User: The target is a TIGR04076 family protein from the TACK group. Its site combines helical surface with neighboring strands and loops.

Target: MTSNINNVKKFKIIIEAIEIRGKCPVYNVGDKITIIMPELVLTETNKVCIHAFIAMQTFIQALARGFSARTLGIGDRDNEGYVQCPDPGPPYTKGGTVIFRIKRIPLEKSEKSILKGA

Starting 81-residue minibinder: RRSLIRRMLRLARRLARKFRGNESFYRQMERAIDAIEDAFDDADDDDDDDEEDDILFLLFNMVNDFRYLASIFNIRRRFRR

How do they fit together?

Model: Mainly through binder helices 2 and 3. Every structure and outcome here is computed, with no binding measured.

User: Binder F25 touches target A55 and Q84 to P86, R31 hydrogen-bonds to target G73, and I72 touches target H51. Does the binder attach better after F25I+R31T+I72R?

Model: No, it is predicted to attach far less well. No reliable pose emerges, so the cause is unclear.

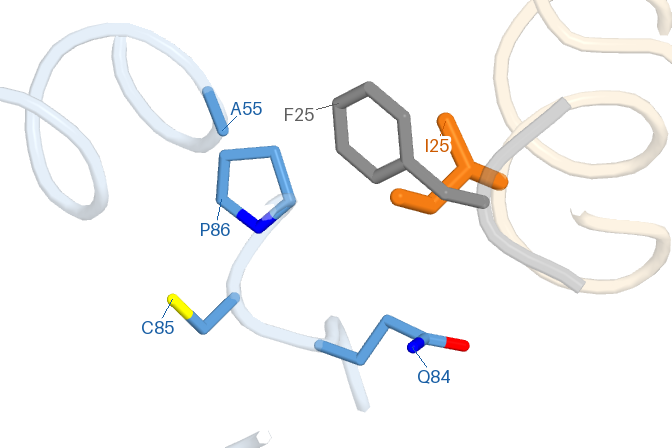
F25I beside target A55, Q84, C85 and P86, with the old side chain gray, the new orange and the target blue. Only one of the repeated predictions is pictured each time, with dashes for its possible hydrogen bonds; the text counts only contacts that most of the models share.

User: Explain what F25M+I72A+F79R does. It changes two of those positions again, plus a loop residue without steady target contact.

Model: It greatly impairs predicted binding. M25 loses target A55 and C85, and A72 only grazes target H51. Reduced packing may be responsible.

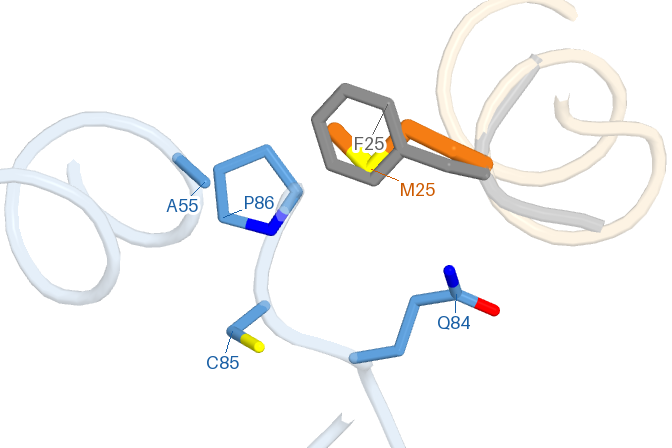
F25M beside target A55, Q84, C85 and P86.

User: Would R13H, in helix 1 and off the interface, hurt binding?

Model: No real effect is predicted. Histidine makes no steady contact either, and the starting sequence remains the working design.

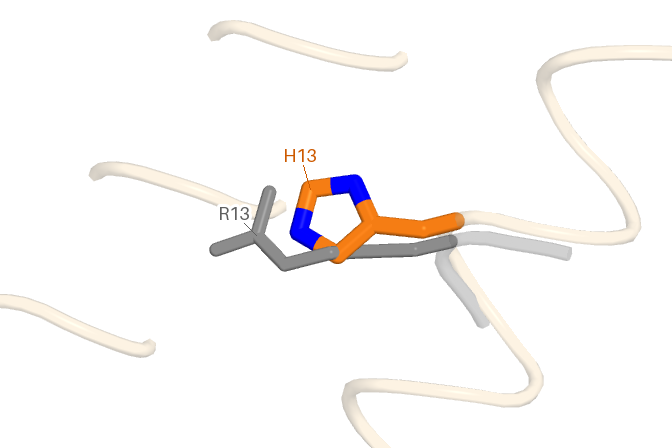
R13H, with no target residue near enough to draw.

User: F73 in helix 3 rests against target H51, P86 and D87. Does the F73Y mutant outperform the working design?

Model: Yes, it is predicted to bind better, and it becomes the working design. Tyrosine keeps the ring's contacts and adds a hydrogen bond to H51, probably through its hydroxyl, which would explain the gain.

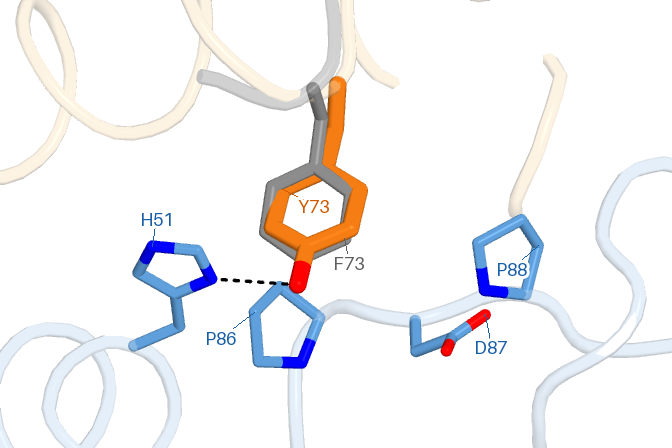
F73Y beside target H51, P86, D87 and P88.

User: Binder N22 and D65 hydrogen-bond to the target's P86 backbone and Q57 respectively, while I36 grazes target T58. Should N22L+I36H+D65M enhance or reduce affinity?

Model: A large reduction is expected. The binder has no dependable placement, perhaps because leucine and methionine side chains cannot supply those bonds.

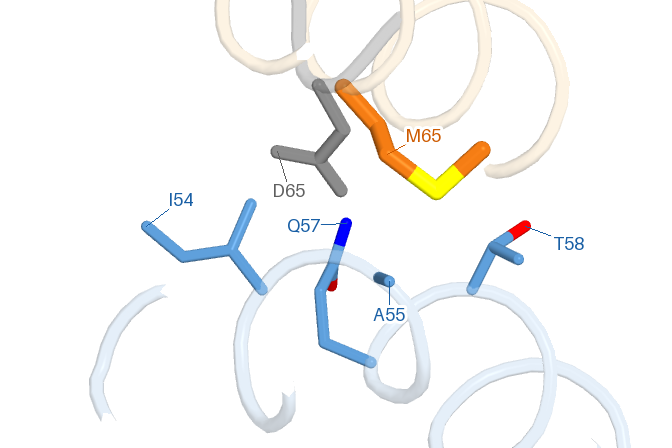
D65M beside target I54, A55, Q57 and T58.

User: D54 in helix 3 forms a salt bridge with target R65. Is attachment better after D54N?

Model: No, it is predicted to be about as before, so the mutation is not kept. Asparagine hydrogen-bonds to R65 and lies against it, suggesting the charge is dispensable.

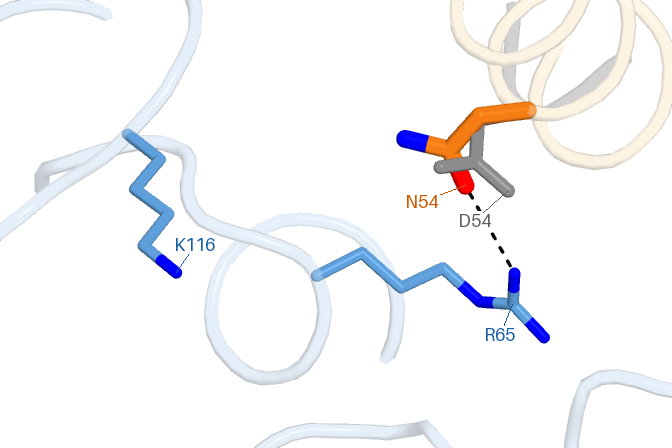
D54N beside target R65 and K116.

User: Explain what M29Y+D54N+D65R does. Binder M29 has no steady contact, while D54 pairs with target R65 and D65 meets target I54 and Q57.

Model: It severely impairs modelled binding, leaving no trustworthy pose. Since D54N alone is tolerated, suspicion falls on the two bulkier replacements.

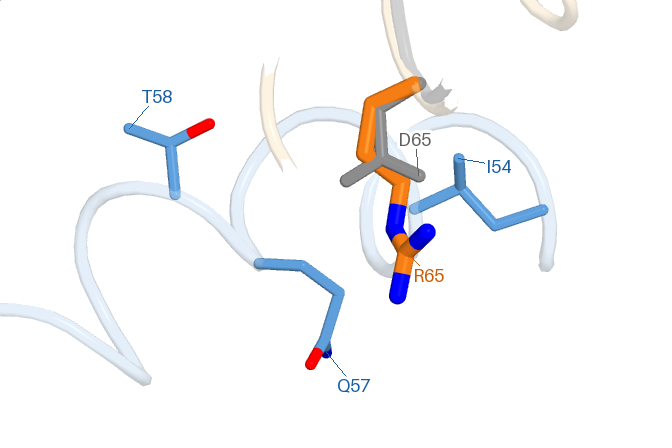
D65R beside target I54, Q57 and T58.

User: Binder S24 and R31 hydrogen-bond to target Q84 and G73, and F57 lies against target Q61 and R65. Would S24Y+R31Q+F57W hurt?

Model: Yes, it's predicted to hurt badly. The larger rings may not fit, but without a reliable pose that is a guess.

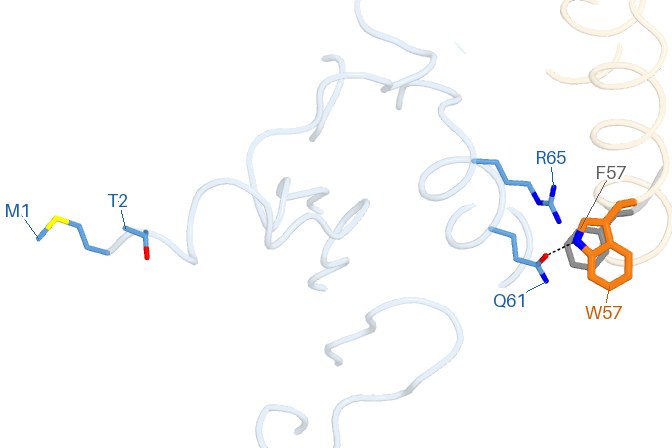
F57W beside target M1, T2, Q61 and R65.

User: L69 in helix 3 nestles against target I54 and A55. Does L69A outperform the working design?

Model: No, its computed binding is far worse. Alanine touches target P86 instead, and binder F25 loses target A55. Leucine's nonpolar bulk seems to keep the surrounding interface seated.

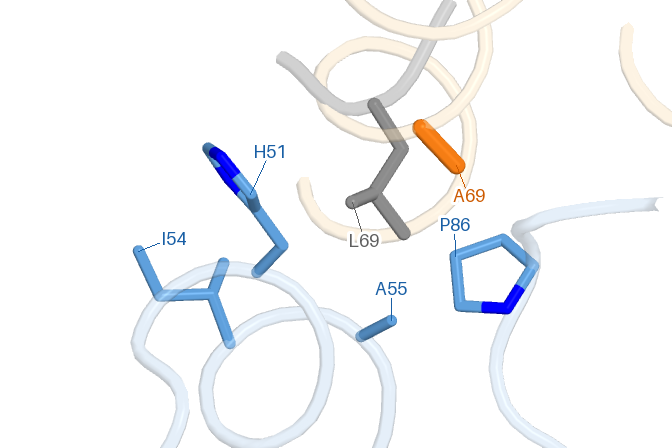
L69A beside target H51, I54, A55 and P86.

User: Binder Q28 touches target F59 and V83 and bonds to the Q84 backbone. Should Q28H+I36V+L69Q, which also alters the residues facing target T58, I54 and A55, enhance or reduce affinity?

Model: It is expected to reduce it sharply, and no convincing pose remains. Polar glutamine may suit leucine's nonpolar patch poorly, though its effect is not isolated.

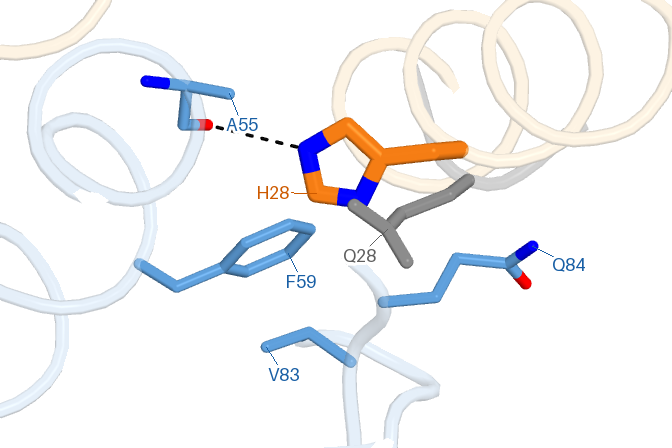
Q28H beside target A55, F59, V83 and Q84.

User: Binder F19 has no steady contact, while I36 and N61 only brush target T58 and Q57. Does F19M+I36F+N61V attach better?

Model: Yes, predicted attachment improves, and all three mutations carry forward. F36 reaches target T58, A62 and F67, V61 meets target Q57, and binder M29 now engages target T58 and F59. Fuller nonpolar packing probably helps, but no single mutation can take the credit.

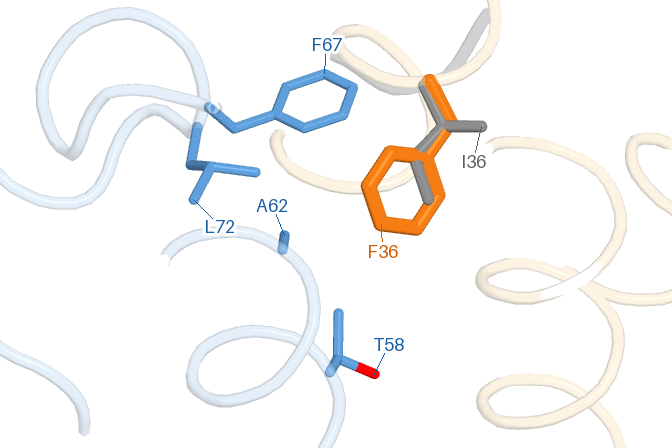
I36F beside target T58, A62, F67 and L72.

User: Explain what S24R+L58P+R80Q does. Binder S24 bonds to target Q84, L58 touches target Q61, A62, R65 and F67, and R80 has no steady partner.

Model: It strongly impairs predicted binding. P58 loses target R65 and F67, R24 sits near the target's R21, and Q80 stays unengaged. Proline may distort helix 3, and the two arginines may repel.

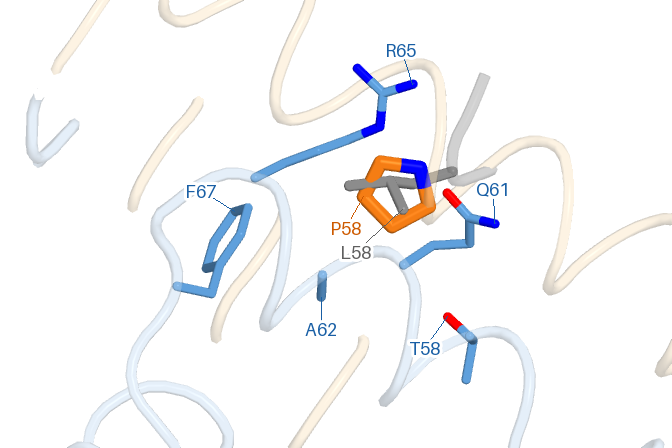
L58P beside target T58, Q61, A62, R65 and F67.

User: Binder loop residues G21 and F79 lack steady contacts, and D54 still pairs with target R65. Would G21R+D54N+F79P hurt?

Model: No, it's actually predicted to help, and this mutant becomes the working design. Binder R21 lies against target P88 and Y92, P79 meets target P91 and Y92, and N54 bonds to target R65's side chain and backbone. D54N alone changed little earlier, so the new loop contacts are the likelier explanation.

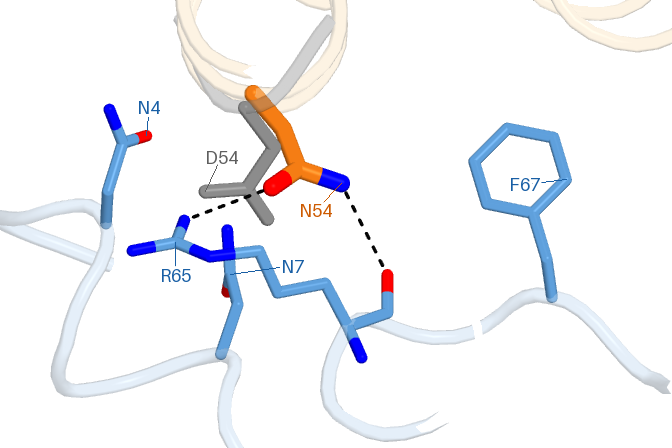
D54N beside target N4, N7, R65 and F67.

User: Binder A32 touches target F59, E51 grazes target F67, and Y73 bonds to target H51. Does A32M+E51D+Y73F outperform the working design?

Model: No, it is predicted to fall far short. F73 loses the hydrogen bond, M32 touches target T58 as well as F59, and D51 has no steady contact. The missing hydroxyl probably matters, and methionine may crowd alanine's space.

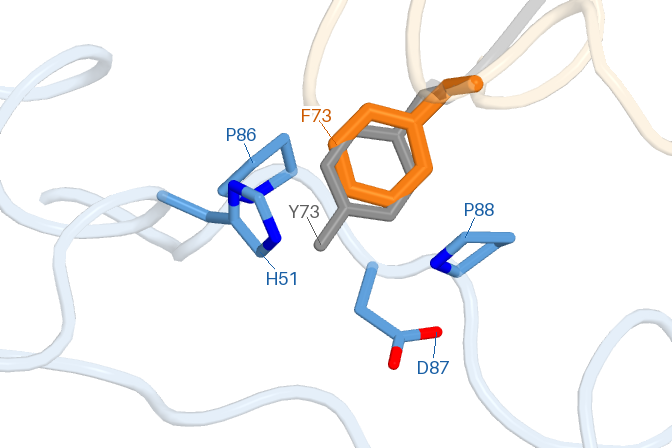
Y73F beside target H51, P86, D87 and P88.

User: M29 in helix 2 now rests on target T58 and F59. Should M29Y enhance or reduce affinity?

Model: A steep reduction is expected. Tyrosine keeps F59 and bonds to the target's A55 backbone but loses T58, while binder R21 and I75 lose target P88. The rigid ring may shift the binder, costing more than the new bond gives.

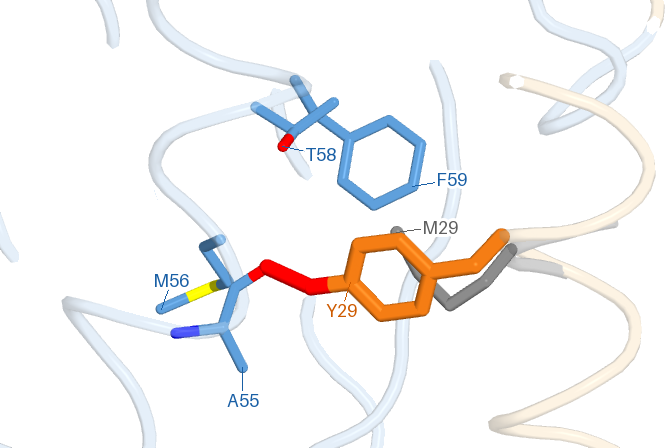
M29Y beside target A55, M56, T58 and F59.

User: Binder M19 brushes target P86, A35 touches target T71 and L72, and L69 meets target I54 and A55. Is attachment better after M19F+A35G+L69T?

Model: No, it is predicted to be weaker. F19 has no steady contact, G35 only grazes T71, and T69 trades leucine's partners for P86. The smaller residues at 35 and 69 probably leave gaps.

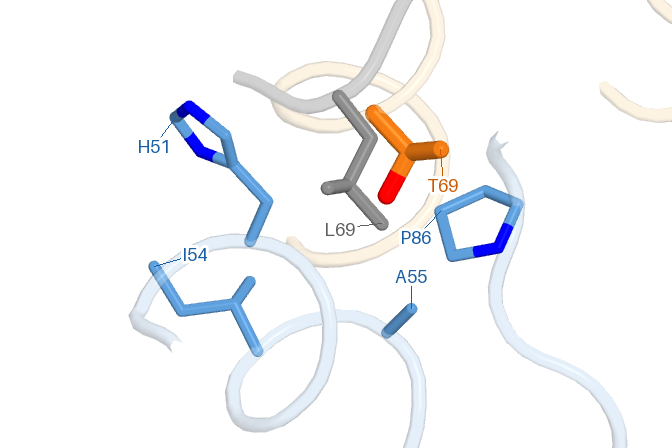
L69T beside target H51, I54, A55 and P86.

User: Explain what M29S+R31I+A35L does to binding. These helix 2 positions cover target T58, F59 and T71 to G73.

Model: It greatly impairs computed binding. S29 disengages and I31 loses the bond to target G73's backbone, although L35 adds target F67. The losses plausibly outweigh that addition.

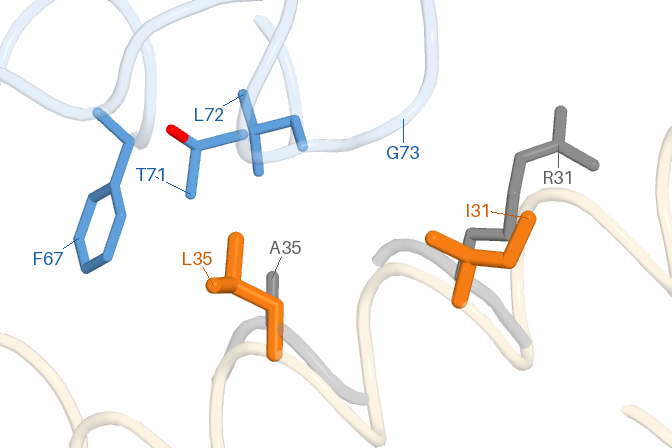
A35L and R31I beside target F67, T71, L72 and G73.

User: D65 in helix 3 touches target I54 and hydrogen-bonds to target Q57. Would D65R alone hurt?

Model: Yes, it's predicted to hurt a lot. Arginine keeps I54 but loses the Q57 bond, and binder Y73 loses its bond to target H51. A long, positive side chain seems a poor substitute for a short hydrogen-bond acceptor.

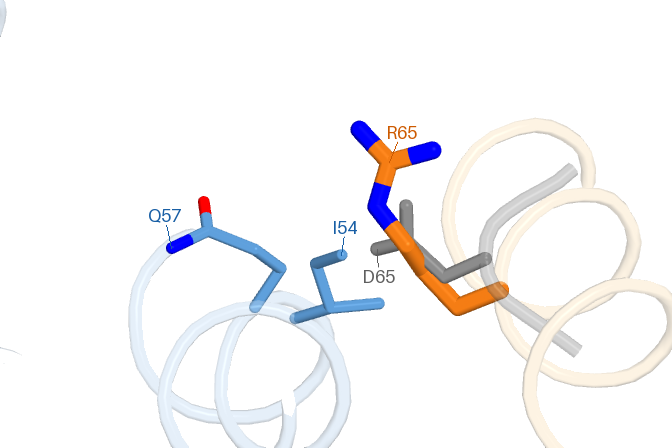
D65R beside target I54 and Q57.

User: Which design is best overall?

Model: The one carrying F19M+G21R+I36F+D54N+N61V+F73Y+F79P. It is predicted to bind far better than the start, with a confidently modelled interface.

Its sequence: RRSLIRRMLRLARRLARKMRRNESFYRQMERAIDAFEDAFDDADDDDDDDEEDNILFLLFVMVNDFRYLASIYNIRRRPRR

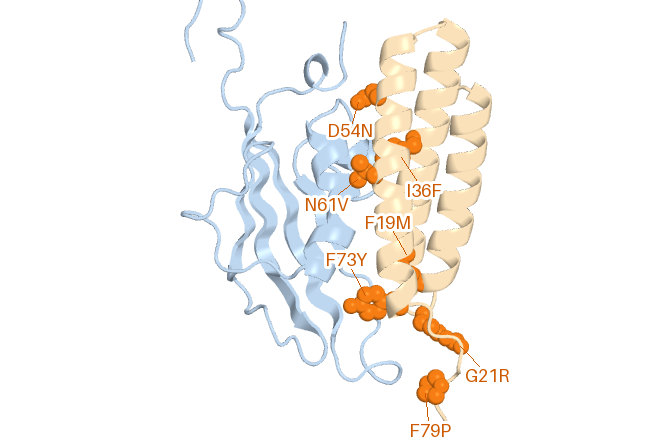
The final complex, with the target pale blue, the binder pale orange and changed side chains as orange spheres.

User: What does this target want from a binder?

Model: The predictions favor a well-filled nonpolar center: binder F25 and L69 around target A55, flexible M29 on target T58 and F59, and F36 and L58 against target A62 and F67. Around it they favor hydrogen bonds, from Y73 to target H51, D65 to target Q57, and N22, S24 and Q28 to target Q84. Either aspartate or asparagine at binder 54 suits target R65. Binder R21 and P79 appear to extend the interface toward target Y92, though they, like F36, are supported only in combination.

The clearest things to avoid in the binder are shrinking L69, putting tyrosine at 29 and putting arginine at 65. Combined mutations also caution against replacing the F25 ring or placing proline at 58. An added hydrogen bond seems to pay only when the surrounding packing survives.